Designing a minibinder against TsaE from Myxococcia

An exposed phenylalanine, sitting beside a leucine and a proline on a surface rich in glutamates, was the most distinctive residue of this site. It belonged to the target, the tRNA threonylcarbamoyladenosine biosynthesis protein TsaE from Myxococcia. All structures and binding effects described here came from computation, and only experiments could confirm them.

Target sequence: MESRTWPYVIFCYTVSSPRSVRNHMDRGSENKPVVLAESAEDMRSLGERLGQALRIGDVVALSGPLGSGKTTFVQGLARGLGVPPDRHVASPSFALVNEHPGRRPFVHVDFYRIRSFAELPELGLEEAFDFSVTAIEWAERFPEALPEDHLHITVVAEDSGRRHLHLHGTGPRGRAMAAELDPRP

Starting binder, 63 residues: MNKYRRYSREEIIEYFVGRMEHQARVFRSKMRKARSPEKRRQIVAEYRRRMRRIIIKFREALQ

Predicted complex (target, then binder):
């Protein structure tokens, strides 16, 4: 069950976030829920919690640099959706789309290798959105392909190696999905 | 605001025509396999809903 090779031409001199400067100039509450993950298993546990609450039609978009933990989070989603544990869940970057059995059909999409906007129709996203739970990695490459109602998670690494998950829920389902991960206020 | 504005008109046309062509292929495949008038009506209704949405977004993208 080997994943396909990871082709990439990424300029991964990502700006590791400079040390987070807390902005004490309070310009109103830009209250984006932020969740911390201390480890890969934390990422999987957060994904599992969300996966248990997902419904057909839900879309989870993931952004962040290579190695940030997007696929690890998706492994958690799959676990929460009941994808069998012997099923290998790896980024579909070369295959573009992977489908998984579970309590709900689960489709895992990766926009990384898509070369042009005109290639998107071949992925069958309308079908995925109608009949499955969908996770999309590298979603920032084509935000136009996302439904209006979705959850977008941006993964940002701290200098410490911890990950911040910035949650942006759009629409009623997107906000409900964000609430599953956000510790209360 | 036009969320497709970073693309040329030609890219927008190619994308939306591509979506319509994909849906036509799905429609023909499902109709070939359908065995009852009820199933065929469902397939037609699904196709019409998807195509209507695509056309509305296509018009918006070209404004």
């Amino acid at each position: 069950m080997e994943s396909r090779t990871w082709p990439y031409v990424i300029f991964c001199y990502t700006v590791s976030s400079p040390r987070s400067v807390r902005n004490h100039m309070d310009r109103g509450s830009e209250n984006k829920p932020v969740v911390l993950a201390e480890s890969a298993e934390d990422m999987r546990s957060l994904g599992e919690r969300l996966g248990q609450a997902l419904r057909i039609g839900d879309v989870v978009a993931l952004s962040g640099p290579l190695g940030s933990g997007k696929t690890t989070f998706v492994q958690g989603l799959a676990r929460g959706l009941g994808v069998p544990p012997d099923r290998h869940v790896a980024s579909p970057s070369f295959a573009l789309v992977n489908e998984h059995p579970g309590r709900r059909p689960f489709v895992h999409v990766d926009f990384y290798r898509i070369r042009s906007f005109a290639e998107l129709p071949e992925l069958g996203l309308e079908e995925a959105f109608d009949f499955s739970v969908t996770a999309i990695e590298w979603a920032e490459r084509f935000p136009e392909a996302l439904p209006e109602d979705h959850l977008h998670i941006t993964v940002v690494a701290e200098d410490s190696g911890r990950r911040h998950l910035h949650l942006h829920g759009t629409g009623p389902r997107g906000r409900a999905m964000a609430a599953e991960l956000d510790p209360r206020p | 605001m036009n969320k497709y504005r970073r693309y040329s008109r030609e890219e927008i046309i190619e994308y939306f025509v591509g979506r319509m062509e994909h849906q036509a292929r799905v429609f023909r495949s499902k109709m070939r396999k359908a065995r009852s008038p009820e199933k065929r009506r469902q397939i037609v209704a699904e196709y019409r809903r998807r195509m209507r949405r695509i056309i509305i977004k296509f018009r918006e993208a070209l404004q």

In the starting model, the binder's N-terminal loop laid Tyr4 and Tyr7 against that phenylalanine, target Phe117, and against target Glu144. The binder's first helix crossed target Pro121, while its second reached target Glu127 and Asp130. Each candidate was made from the working design, meaning the best one so far, and compared with it.

1. H22M strengthened predicted binding and entered the working design. In the binder's first helix, His22 had rested on target Gly124 and hydrogen-bonded to Glu127. Methionine lay against target Phe94, Glu122 and Gly124, suggesting that a flexible, nonpolar side chain suited this spot. The binder also shifted around target Glu127: Lys30 gained a salt bridge to it, Gln23 lost its hydrogen bond, Arg50 stopped packing against it, and Glu46 brought a like charge close.

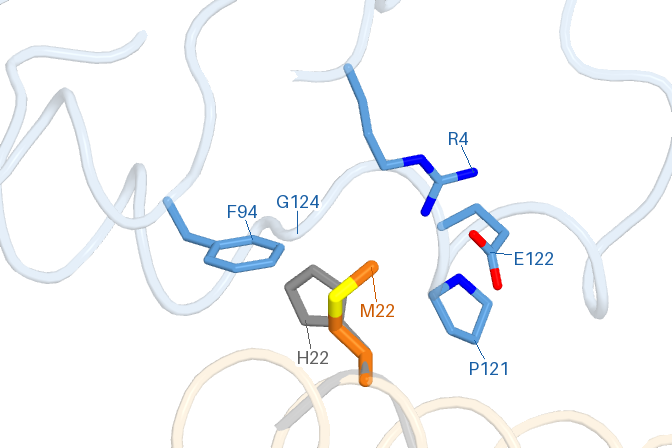
H22M near target Phe94, Glu122 and Gly124, with the old side chain gray, the new one orange and target residues blue. In every panel, a dashed line is a polar contact in that particular model; the text goes by what most predictions agree on, which may be fewer bonds.

2. R32N left predicted binding about the same and was not kept. Neither side chain at this first-helix position made lasting contact with the target, which probably explained why losing the charge mattered little.

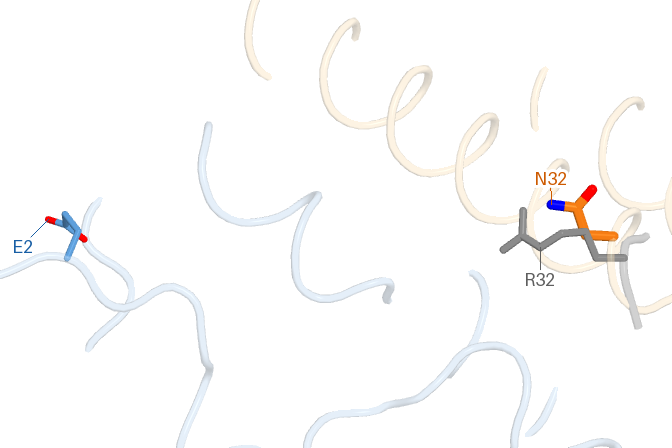
R32N on the binder, shown with target Glu2.

3. Y15R with R49M made predicted binding much weaker, and both were discarded. Binder Tyr15, in the first helix, had covered target Phe117, Leu120 and Pro121, while Arg49 in the second had paired with target Asp130. The candidate could not be placed reliably on the target. Putting a charge on a hydrophobic patch was a plausible cause, but the two substitutions were not separated here.

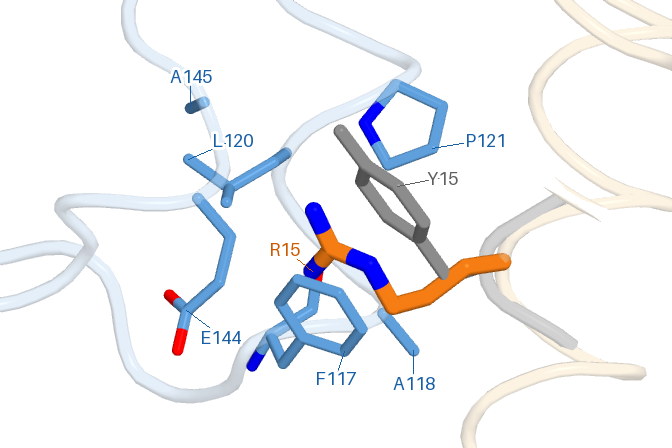
Y15R overlaid on the earlier pose, beside target Phe117, Leu120 and Pro121.

4. With R49K, predicted binding was essentially unchanged, so arginine stayed. Lysine kept the positive charge but lost the salt bridge to target Asp130. That particular bridge therefore seemed dispensable, which pointed suspicion toward Y15R in the previous candidate, although methionine at position 49 had also removed the charge.

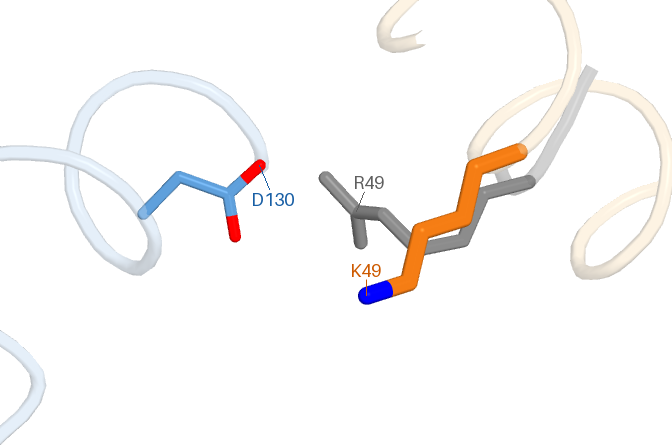
R49K on the binder, shown with target Asp130.

5. G18S weakened predicted binding and was dropped. Gly18, in the binder's first helix, had only grazed target Pro121. Serine pressed against that proline, and binder Met22 lost its contacts with target Glu122 and Gly124. Even this small side chain may have propped the helix away from the surface, costing more than its new contact supplied.

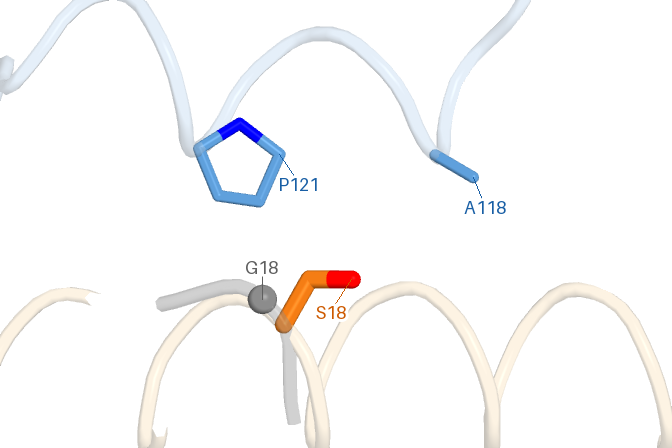
G18S beside target Ala118 and Pro121.

6. Q42E made no appreciable difference to predicted binding and was not retained. Neither glutamine nor glutamate at this second-helix position engaged the target, so the added negative charge was presumably too distant to be repelled much.

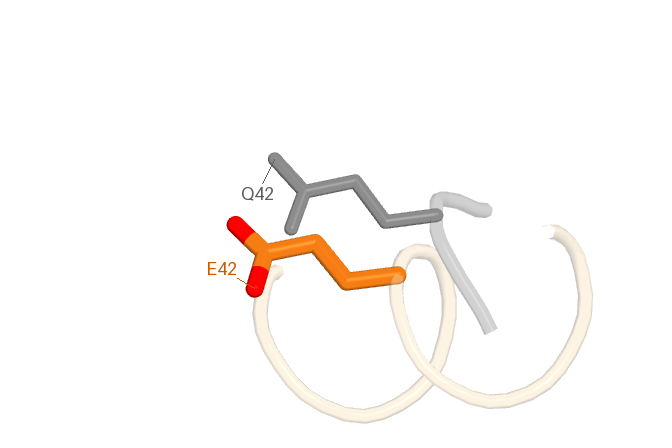
Q42E on the binder, with no target residue near enough to draw.

7. Predicted binding became stronger with K57E, which was carried forward. Lys57, in the binder's second helix, had paired with target Glu148 in the starting model, but it had no stable partner in the working design. Glutamate had none either, so the contacts did not explain the gain.

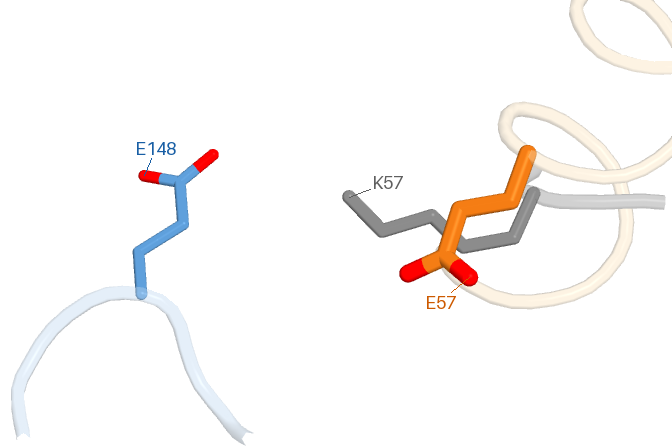
K57E on the binder, shown with target Glu148.

8. K30R gave much weaker predicted binding, and the working design kept its lysine. Both side chains formed a salt bridge from the binder's first helix to target Glu127, but the binder shifted in the arginine model. With the charge and the bridge preserved, the contacts offered no clear reason for so large a loss.

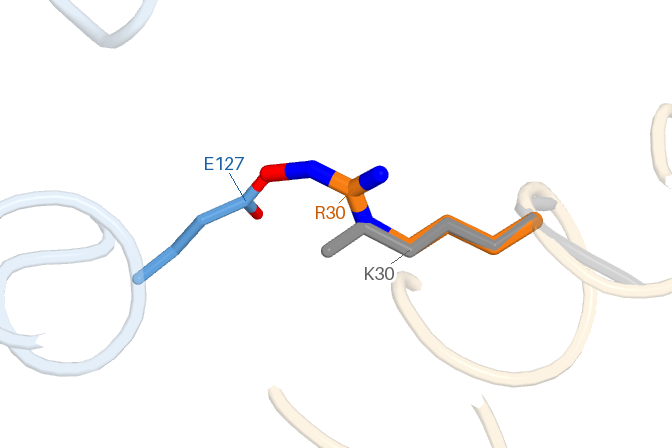
K30R beside target Glu127, with the old binder overlaid on the new pose.

9. After K39M, predicted binding stayed roughly level, and the substitution was set aside. This second-helix position had no persistent target contact before or after, so methionine apparently found no surface to cover.

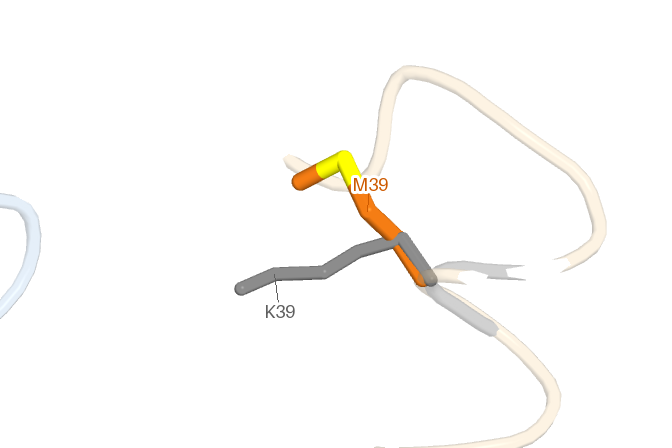
K39M on the binder, with no target residue within drawing range.

10. M22L weakened predicted binding greatly and was rejected. In the working design, binder Met22 had leaned on target Glu122. Leucine instead met target Val9, Phe11 and Phe131, with the binder in a different orientation. Hydrophobicity alone was evidently insufficient: the shorter, branched leucine may not have fitted where the slender methionine did.

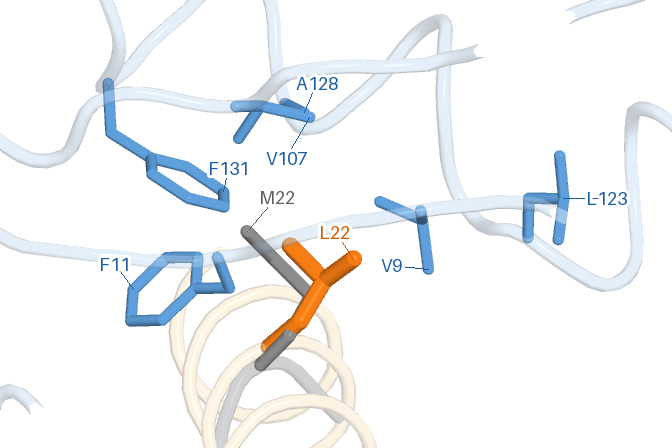
M22L in the new pose, near target Val9, Phe11 and Phe131.

11. Y15L together with M22L also left predicted binding much weaker, and neither was kept. Binder Tyr15 had covered target Phe117, Leu120 and Pro121, and binder Met22 had touched target Glu122, but the double variant settled into no dependable arrangement. Because M22L had already done great harm alone, the effect of leucine at position 15 remained unknown.

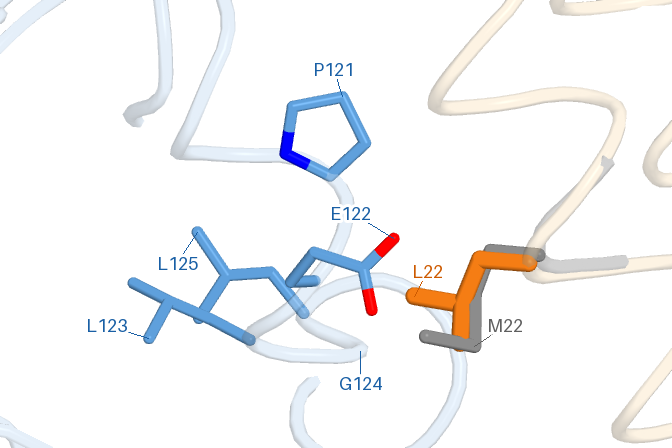
M22L overlaid on the earlier pose, near target Pro121, Glu122 and Gly124.

12. Combining K3Y and R25K produced much weaker predicted binding, so both were abandoned. Lys3, in the binder's loop, had lain against target Glu144 and hydrogen-bonded to its backbone. Arg25, in the binder's first helix, had formed a salt bridge with target Glu122. No trustworthy placement emerged for the candidate. A bulky ring in the loop, the shorter reach of lysine, or both could have been responsible.

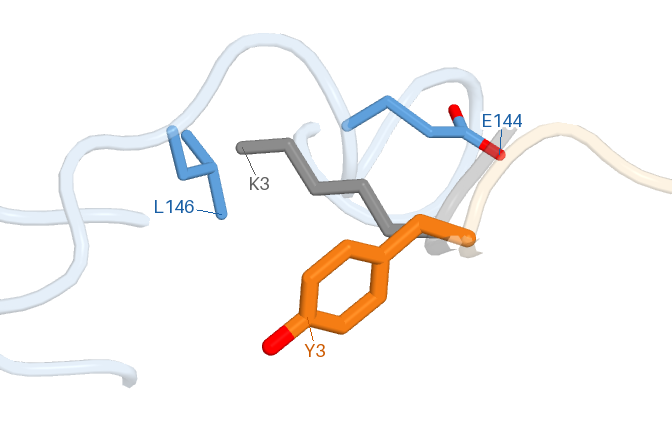
K3Y overlaid on the earlier pose, near target Glu144 and Leu146.

13. K30R with E46Y left predicted binding about where it was, and the pair was not adopted. Binder Arg30 kept the bridge to target Glu127 and also touched Phe131. In the binder's second helix, Tyr46 removed a like charge near target Glu127, kept the contact with Phe131, and both packed against and hydrogen-bonded to Asp130. Binder Val26 and Tyr47 also gained contacts with target Glu127. Since K30R alone had been very costly, E46Y appeared to compensate for it.

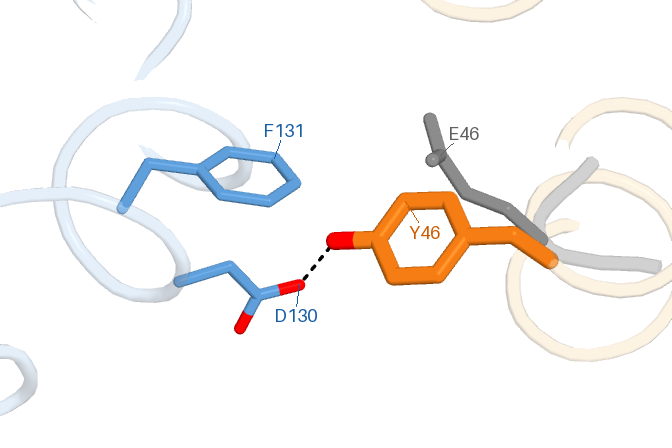
E46Y beside target Asp130 and Phe131.

14. E14A with E46Y made predicted binding stronger, and both joined the working design. In the binder's first helix, Glu14 had rested on target Ala118, which alanine only brushed. Binder Tyr46 again hydrogen-bonded to target Asp130 and lay against Phe131. Binder Val26 and Tyr47 closed onto target Glu127, with Tyr47 adding a hydrogen bond. These contacts and the removal of two negative charges facing an acidic surface probably helped, although neither substitution was tested alone.

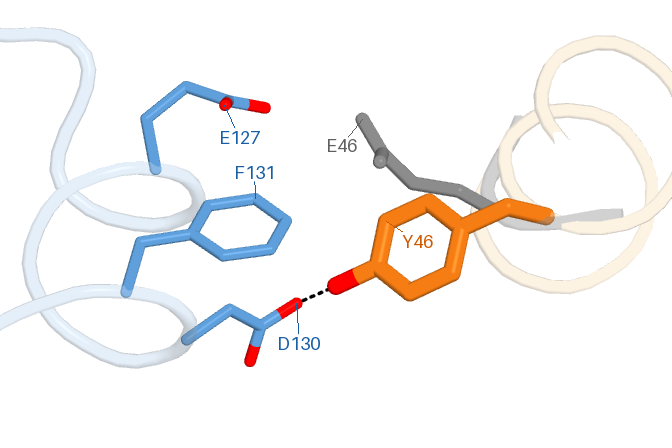
E46Y near target Glu127, Asp130 and Phe131.

15. Predicted binding held steady with K30R and Q42F, so the working design stood. Binder Arg30 preserved the salt bridge to target Glu127, while Phe42, like the glutamine before it, found no lasting partner. The large penalty of K30R alone did not recur, suggesting that it depended on the surrounding sequence, possibly on whether binder Tyr46 was present.

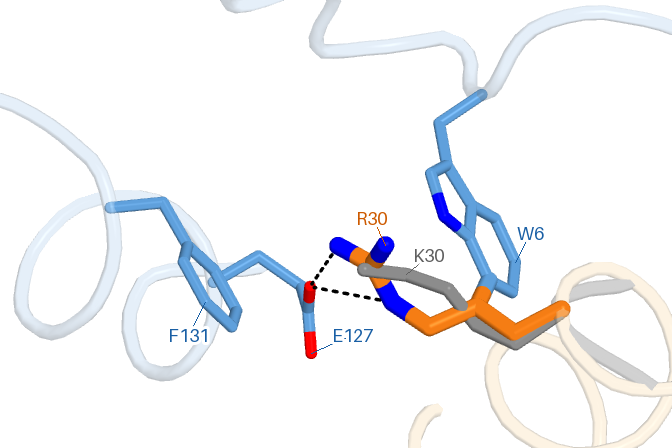
K30R shown with target Trp6, Glu127 and Phe131.

The best design overall was candidate 14, which carried E14A, H22M, E46Y and K57E. Its predicted binding was much stronger than that of the start, and its interface was modelled with confidence.

Final binder: MNKYRRYSREEIIAYFVGRMEMQARVFRSKMRKARSPEKRRQIVAYYRRRMRRIIIEFREALQ

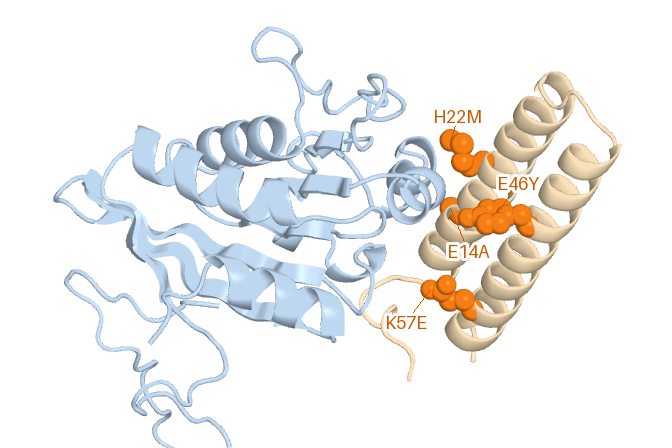
The final complex, with the target pale blue, the binder pale orange and the side chains that differ from the start as orange spheres.

Taken together, the predictions favored aromatic cover around target Phe117, supplied by binder Tyr4, Tyr7 and Tyr15, with Lys3 and Arg6 hydrogen-bonding to nearby target backbone. Along the binder's first helix, they preferred glycine at position 18, opposite target Pro121, and a flexible methionine at 22, over target Glu122 and Gly124. Binder Arg19, Arg25, Lys30 and Arg50 provided positive partners for target Glu122, Glu126, Glu127 and Asp130. Several of these binder residues were never varied alone, so their roles rested mainly on modelled contacts.

Near target Glu127, Asp130 and Phe131, the favored design offered tyrosines at positions 46 and 47, able to pack and hydrogen-bond without adding negative charge. The changes to avoid were added bulk at 18, leucine at 22, arginine at 30 while glutamate remained at 46, and the paired substitutions that removed Tyr15 or replaced Lys3 and Arg25 together.